Interviewer: The starting design is an 82-residue minibinder against a nitrate assimilation regulatory protein from Colletotrichum, possibly just one domain of it.

Target: MCGLTARYLASGDQGRLKQATRWIQEAEMQLFMRLSEPSLSDIEALMLTTLDHIMARRFSKMLISACLAARLAYMMRLNYEDGRHGFLMQERRRRLMWAIFTLDTLYSSGRAEFTGCSKETIHLQLPCNERSFTLDIPVMTEPLSPPEISTTSDLGLMAYNIRVLDIRDRIQR

Starting design: MRLVAFSVRDDRYILFVIFLSDDGRYILFVFIQDDDDDDSGKFKAYMADIDKDDVEELYRSGFDFDEVIEVLKRKKGVRKKN

Predicted starting complex, target first:
Amino acid sequence: MCGLTARYLASGDQGRLKQATRWIQEAEMQLFMRLSEPSLSDIEALMLTTLDHIMARRFSKMLISACLAARLAYMMRLNYEDGRHGFLMQERRRRLMWAIFTLDTLYSSGRAEFTGCSKETIHLQLPCNERSFTLDIPVMTEPLSPPEISTTSDLGLMAYNIRVLDIRDRIQR
Amino acid sequence: MRLVAFSVRDDRYILFVIFLSDDGRYILFVFIQDDDDDDSGKFKAYMADIDKDDVEELYRSGFDFDEVIEVLKRKKGVRKKN
Repeated sequence: MCGLTARYLASGDQGRLKQATRWIQEAEMQLFMRLSEPSLSDIEALMLTTLDHIMARRFSKMLISACLAARLAYMMRLNYEDGRHGFLMQERRRRLMWAIFTLDTLYSSGRAEFTGCSKETIHLQLPCNERSFTLDIPVMTEPLSPPEISTTSDLGLMAYNIRVLDIRDRIQR
Repeated sequence: MRLVAFSVRDDRYILFVIFLSDDGRYILFVFIQDDDDDDSGKFKAYMADIDKDDVEELYRSGFDFDEVIEVLKRKKGVRKKN
């Protein structure tokens, strides 16, 4: 996974884009070779390949890779808070899980047969503000459907946009 | 490669994503609803290398559409609707 970026930086502007596409395709192939033992970086690479499929209008491949990302995220229990990780690693895991949810919600268009990731399975607080993430300052936020006790002062832009997306998804259904 | 920002804007674009590469470079993806399209999946898509100052500028603006477009225009190698 990490070799993709090093090759990209060696190219010019047009060549960088073509090189990045080739590296994304190679990463996808290598991921399929080891699906039973994914890493967090593998799921991040899947998100990257999903975005590339969207850019190229390859919607069938996009749906498959997004669905696979969700399945691997559940297999790794990214949908649960895990105190064994430091704050930064757990926030990285949170952001990845919420990103997978966002893509799934956006591209399911309210159709249950396309839903690979439902909010009821995500037992995570919303992403923290960007300052806390950048500075590795542990903060506590709230779940997407908060109980009455949660505080919201540390929410970031991602969290507010996830709330807006959820409200729209409920209205459209 | 590490995902650092991911969000959706309803007014003018579908989503944006920022990754941080292991060598410290940021990659921005932006997917924008086509103005001529009322309800289909048509959109314009962009990918660009950006730097840390660009990321901070985007955060300060709340990822305002005009600011995102300005950042994309300043960058070479933007991948347009292919």

How does it sit?

Designer: It lays its strands across the target's helices. Binder F19, F29 and F31 cover a hydrophobic patch around target L48, L51 and M55, while the first strand runs past target R95, A99 and N161. All structures and outcomes here are computed, not measured. Each mutation is compared with the reference, the best design so far.

Interviewer: What does L3F do in the first round?

Designer: It is expected to hurt. Binder L3, in the first strand, makes a backbone hydrogen bond to target E44, and the variant has no reliable pose. Phenylalanine keeps the same backbone, so its bulk may be the difficulty.

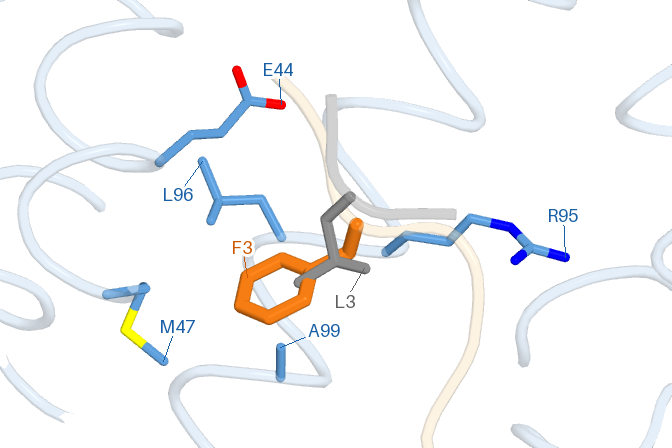
Close-up of L3F with target E44, M47, R95, L96 and A99, showing the old side chain in gray, the new one in orange and the target's residues in blue. In every panel, a dashed line is a polar contact in that particular model; the text goes by what most predictions agree on, which may be fewer bonds.

Interviewer: And R2L, next door?

Designer: That is predicted to weaken binding greatly. Binder R2 lies against target R92, and with leucine the binder cannot be placed with confidence. Removing a like charge sounds attractive, but this spot may need a long side chain with a polar tip.

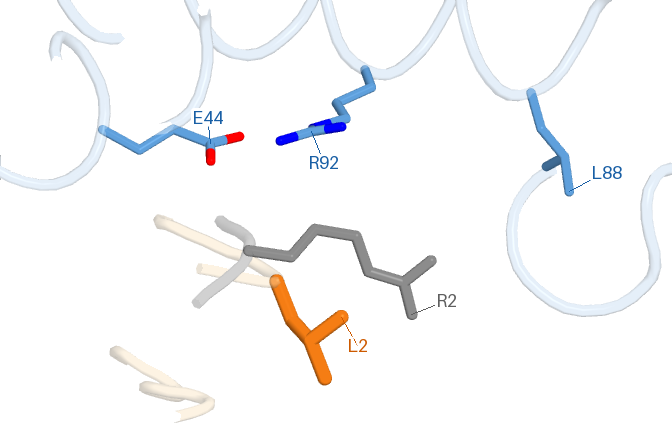
Close-up of R2L with target E44, L88 and R92.

Interviewer: What about F6N, farther along that strand?

Designer: It is predicted to be very harmful. Binder F6 rests on target A99, T102 and M158, whereas asparagine leaves the pose uncertain. A short polar amide is probably a poor cover for this largely nonpolar surface.

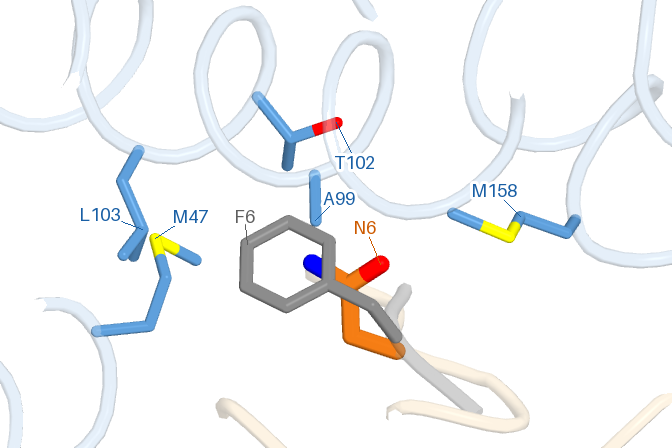
Close-up of F6N with target M47, A99, T102, L103 and M158.

Interviewer: And F6M at the same position?

Designer: This variant is predicted to bind more tightly and becomes the reference. Methionine keeps target A99 and T102 and trades M158 for L103. The pose shifts, bringing binder V4 against target F133 and binder M47 against target Y8. A flexible hydrophobic chain may settle here better than a rigid ring.

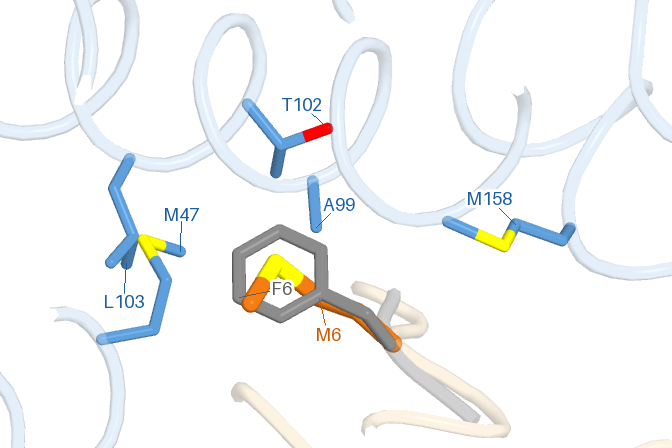
Close-up of F6M with target M47, A99, T102, L103 and M158.

Interviewer: How does M6L compare?

Designer: It is expected to hurt, so methionine stays. Leucine touches the same target residues, A99, T102 and L103, though the pose moves again. Those contacts don't explain the difference; perhaps a branched chain fits less easily.

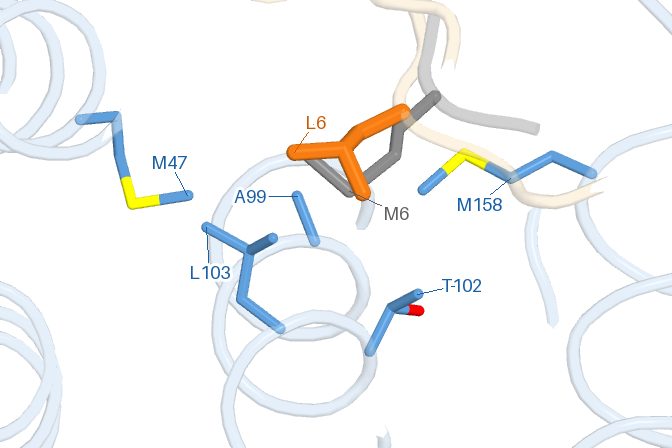
Close-up of M6L with target M47, A99, T102, L103 and M158.

Interviewer: What happens with F19Y, in the second strand?

Designer: It is predicted to weaken binding sharply. Binder F19 sits on target L48 and L51, and no dependable pose emerges with tyrosine. The added hydroxyl may be buried without a hydrogen-bond partner, which is costly.

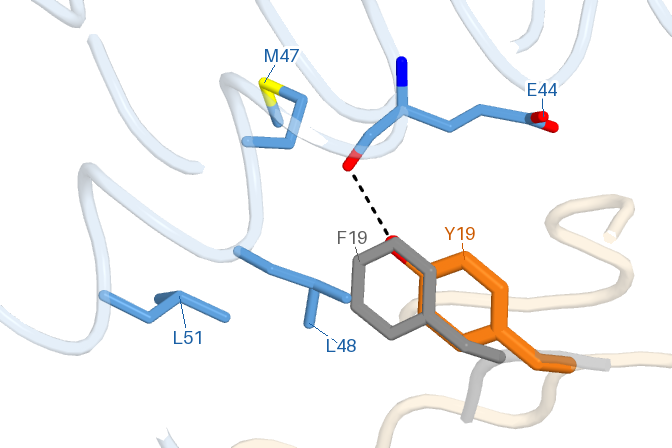
Close-up of F19Y with target E44, M47, L48 and L51.

Interviewer: And the binder's M47K, in the fourth strand?

Designer: That is expected to help, and it is carried forward. The methionine touches target Y8, while lysine forms a salt bridge with target D52 and lies against M55. Binder K81 also gains contact with target M55 and a backbone hydrogen bond to R57. Lysine plausibly suits this edge by pairing a nonpolar stem with a charged tip.

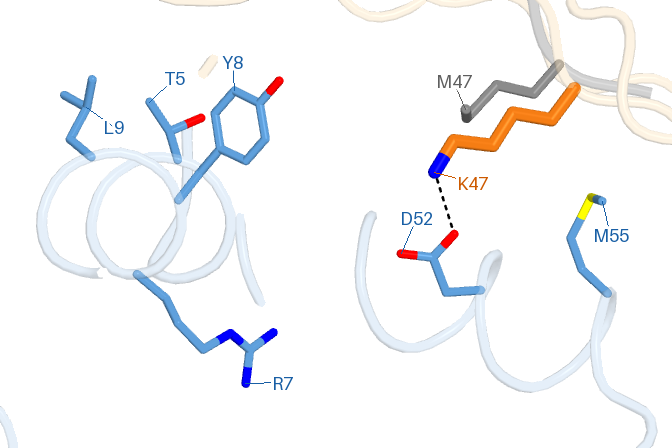
Close-up of M47K with target T5, R7, Y8, L9, D52 and M55.

Interviewer: What does A45V do on the same strand?

Designer: It is predicted to be strongly harmful. Binder A45 nestles against target M55, and valine gives no trustworthy placement. There may simply be no room for more than a methyl group.

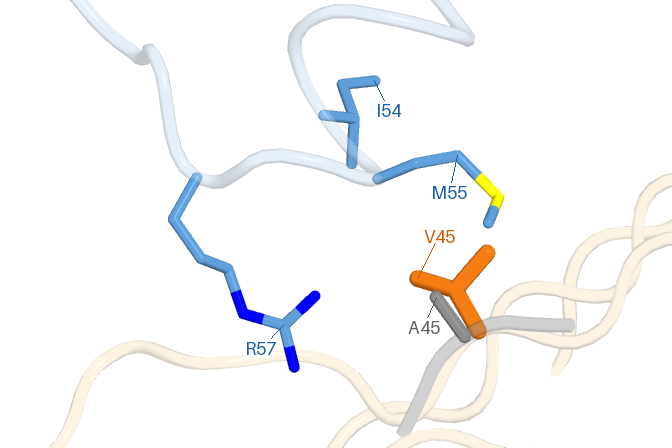
Close-up of A45V, with the variant laid onto the earlier design's pose, beside target I54, M55 and R57.

Interviewer: Back in the first strand, what about S7L?

Designer: It is predicted to strengthen binding and joins F6M/M47K in the reference. Binder S7 only grazes target N161, while leucine reaches L157, M158 and N161, probably covering nonpolar surface that serine leaves open. Elsewhere, binder L3 gains contact with target L96, and binder Y59 hydrogen-bonds to target E130.

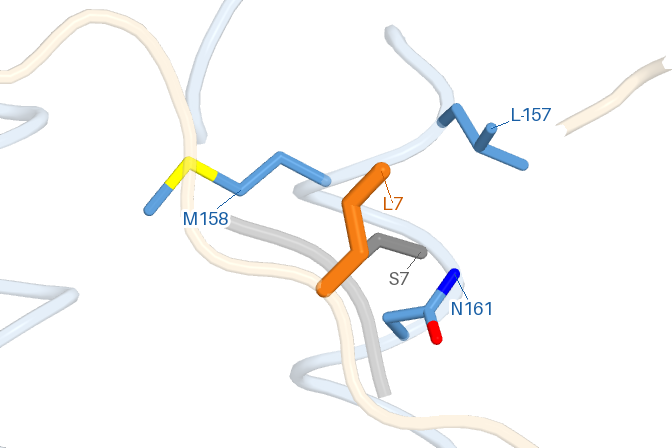
Close-up of S7L with target L157, M158 and N161.

Interviewer: How does the F19L round go?

Designer: That variant is predicted to bind more weakly. Binder F19 now spans target M47, L48 and L51, but leucine keeps only L51. Binder L3 also loses its hold on target E44 and L96. Taken with tyrosine, this suggests a site that wants a full ring without a polar tip.

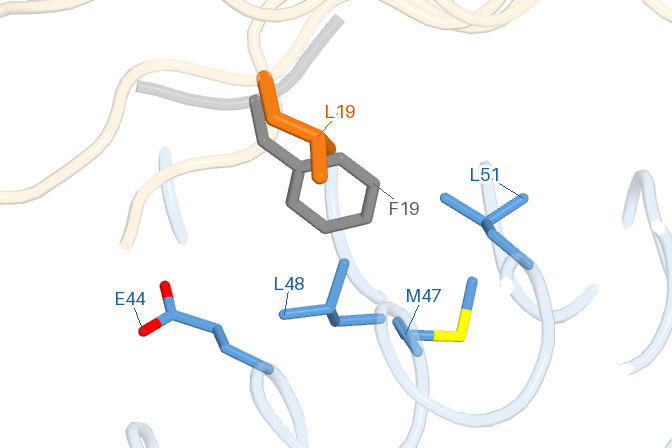
Close-up of F19L with target E44, M47, L48 and L51.

Interviewer: And V4H?

Designer: It is predicted to be harmless but no gain, so valine stays. The backbone hydrogen bond to target R95 persists, and histidine adds contact with target F133, while binder Y59 loses its bond to target E130. These changes may offset each other.

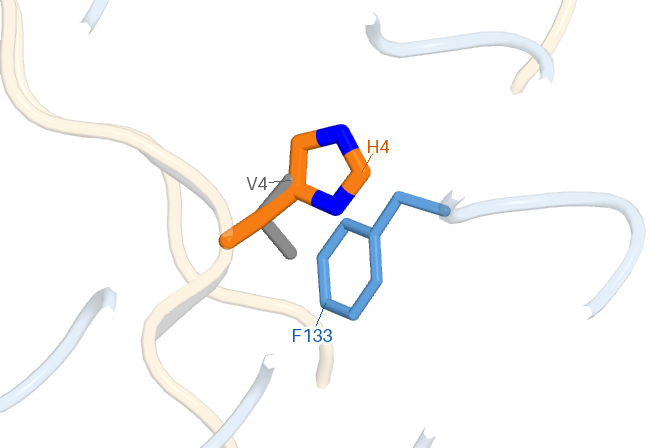
Close-up of V4H with target F133.

Interviewer: What about F31W, in the third strand?

Designer: It is expected to hurt badly. Binder F31 covers target L51, I54 and M55, while tryptophan retains only M55. Binder L15, F19 and F43 lose target L106, M47 and F59, respectively, although F43 picks up M55. The larger ring seems to unsettle the surrounding packing.

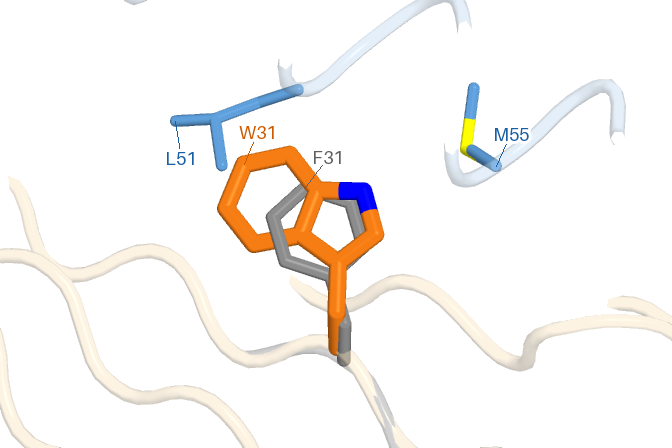
Close-up of F31W, with the old binder laid onto the new pose, beside target L51 and M55.

Interviewer: Does D49I change anything?

Designer: It is predicted to be neutral and is not kept. At this stage, neither aspartate nor isoleucine at this fourth-strand position touches the target consistently, so the added hydrophobicity probably has nothing to work on.

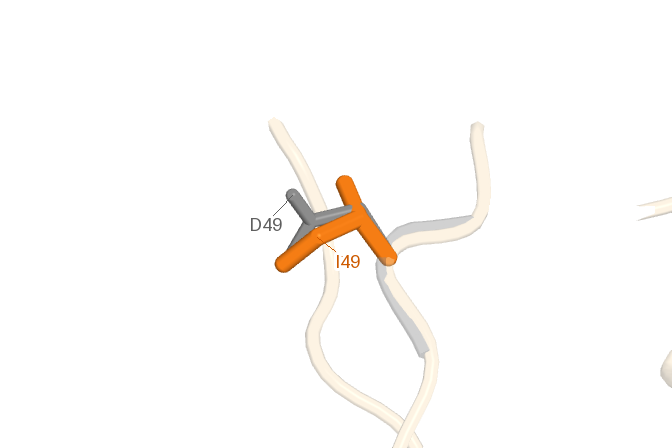
Close-up of D49I, with no target residue near enough to be drawn.

Interviewer: And G41S, in a loop?

Designer: It is expected to make little difference, so glycine remains. Neither residue has a lasting contact with the target. Elsewhere, binder Y13 gains target R168, binder R12 loses target L106, and binder R2 moves away from the like charge of target R92, with no apparent net effect.

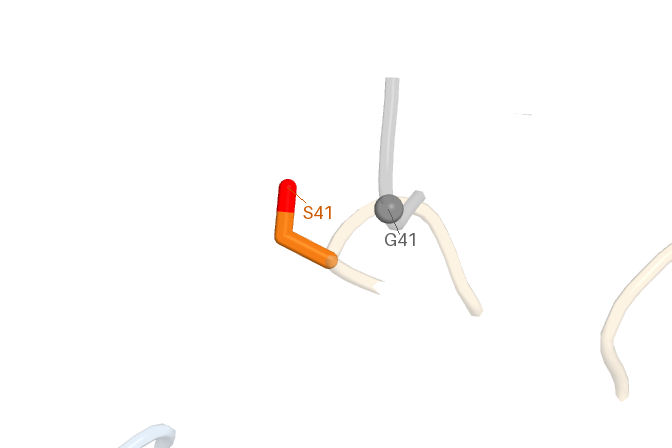
Close-up of G41S, with no target residue near enough to be drawn.

Interviewer: What does F43W do, in the fourth strand?

Designer: It is predicted to weaken binding. Binder F43 lies against target I54, R57 and F59, with a backbone hydrogen bond to R57. Tryptophan keeps that bond but stops packing against R57, and binder K81 loses its own bond to that residue. The extra bulk may disturb the fit around this target loop.

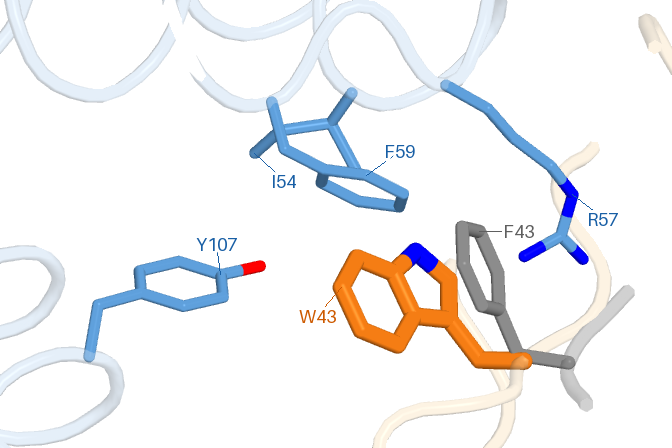
Close-up of F43W with target I54, R57, F59 and Y107.

Interviewer: And M6S?

Designer: It is predicted to be harmful. Of methionine's target partners, A99, T102 and L103, serine reaches only A99. Binder V8 and R12 also lose target L106, and binder R2 draws away from target R92. Like asparagine, serine is probably too short and polar here.

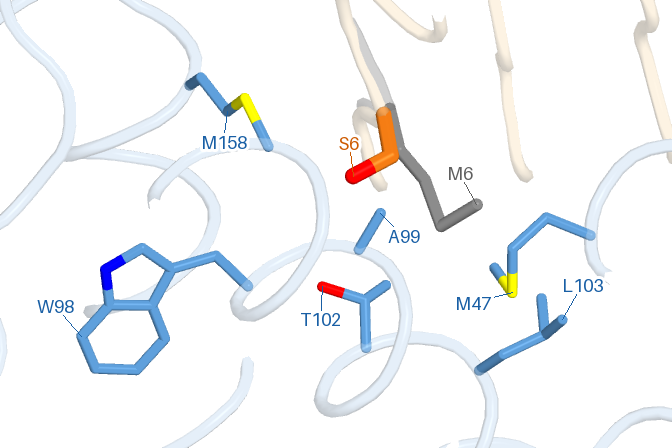
Close-up of M6S with target M47, W98, A99, T102, L103 and M158.

Interviewer: Which design comes out best overall?

Designer: The one carrying F6M/S7L/M47K. It is predicted to bind much more tightly than the start, with a confidently modelled interface.

Final design: MRLVAMLVRDDRYILFVIFLSDDGRYILFVFIQDDDDDDSGKFKAYKADIDKDDVEELYRSGFDFDEVIEVLKRKKGVRKKN

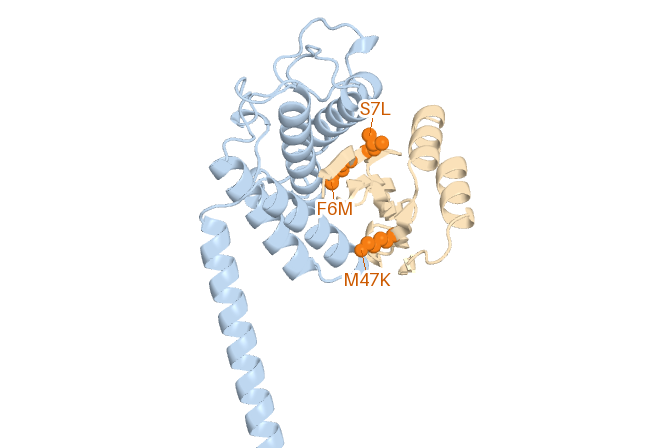
The whole final complex, with the target in pale blue, the binder in pale orange and the side chains that differ from the start as orange spheres.

Interviewer: So what does this target want from a binder?

Designer: The predictions favor phenylalanines at binder positions 19, 31 and 43, over the surface formed by target M47, L48, L51, I54, M55 and F59. Binder F29 shares that patch, though no round varies it. Beside target M55, they favor a small alanine at binder position 45 and a lysine at 47 that reaches target D52.

Along the binder's first strand, they favor keeping R2 and L3, with flexible methionine at 6 against target A99, T102 and L103, and leucine at 7 against target L157 and M158. Backbone hydrogen bonds to target E44, R57, R95 and N161 accompany this packing.

They disfavor extra bulk at binder positions 3, 31, 43 and 45, leucine at 2 or 6, short polar residues at 6, and either a hydroxyl or a smaller side chain at 19. The substitutions tried at 4, 41 and 49 bring no predicted gain.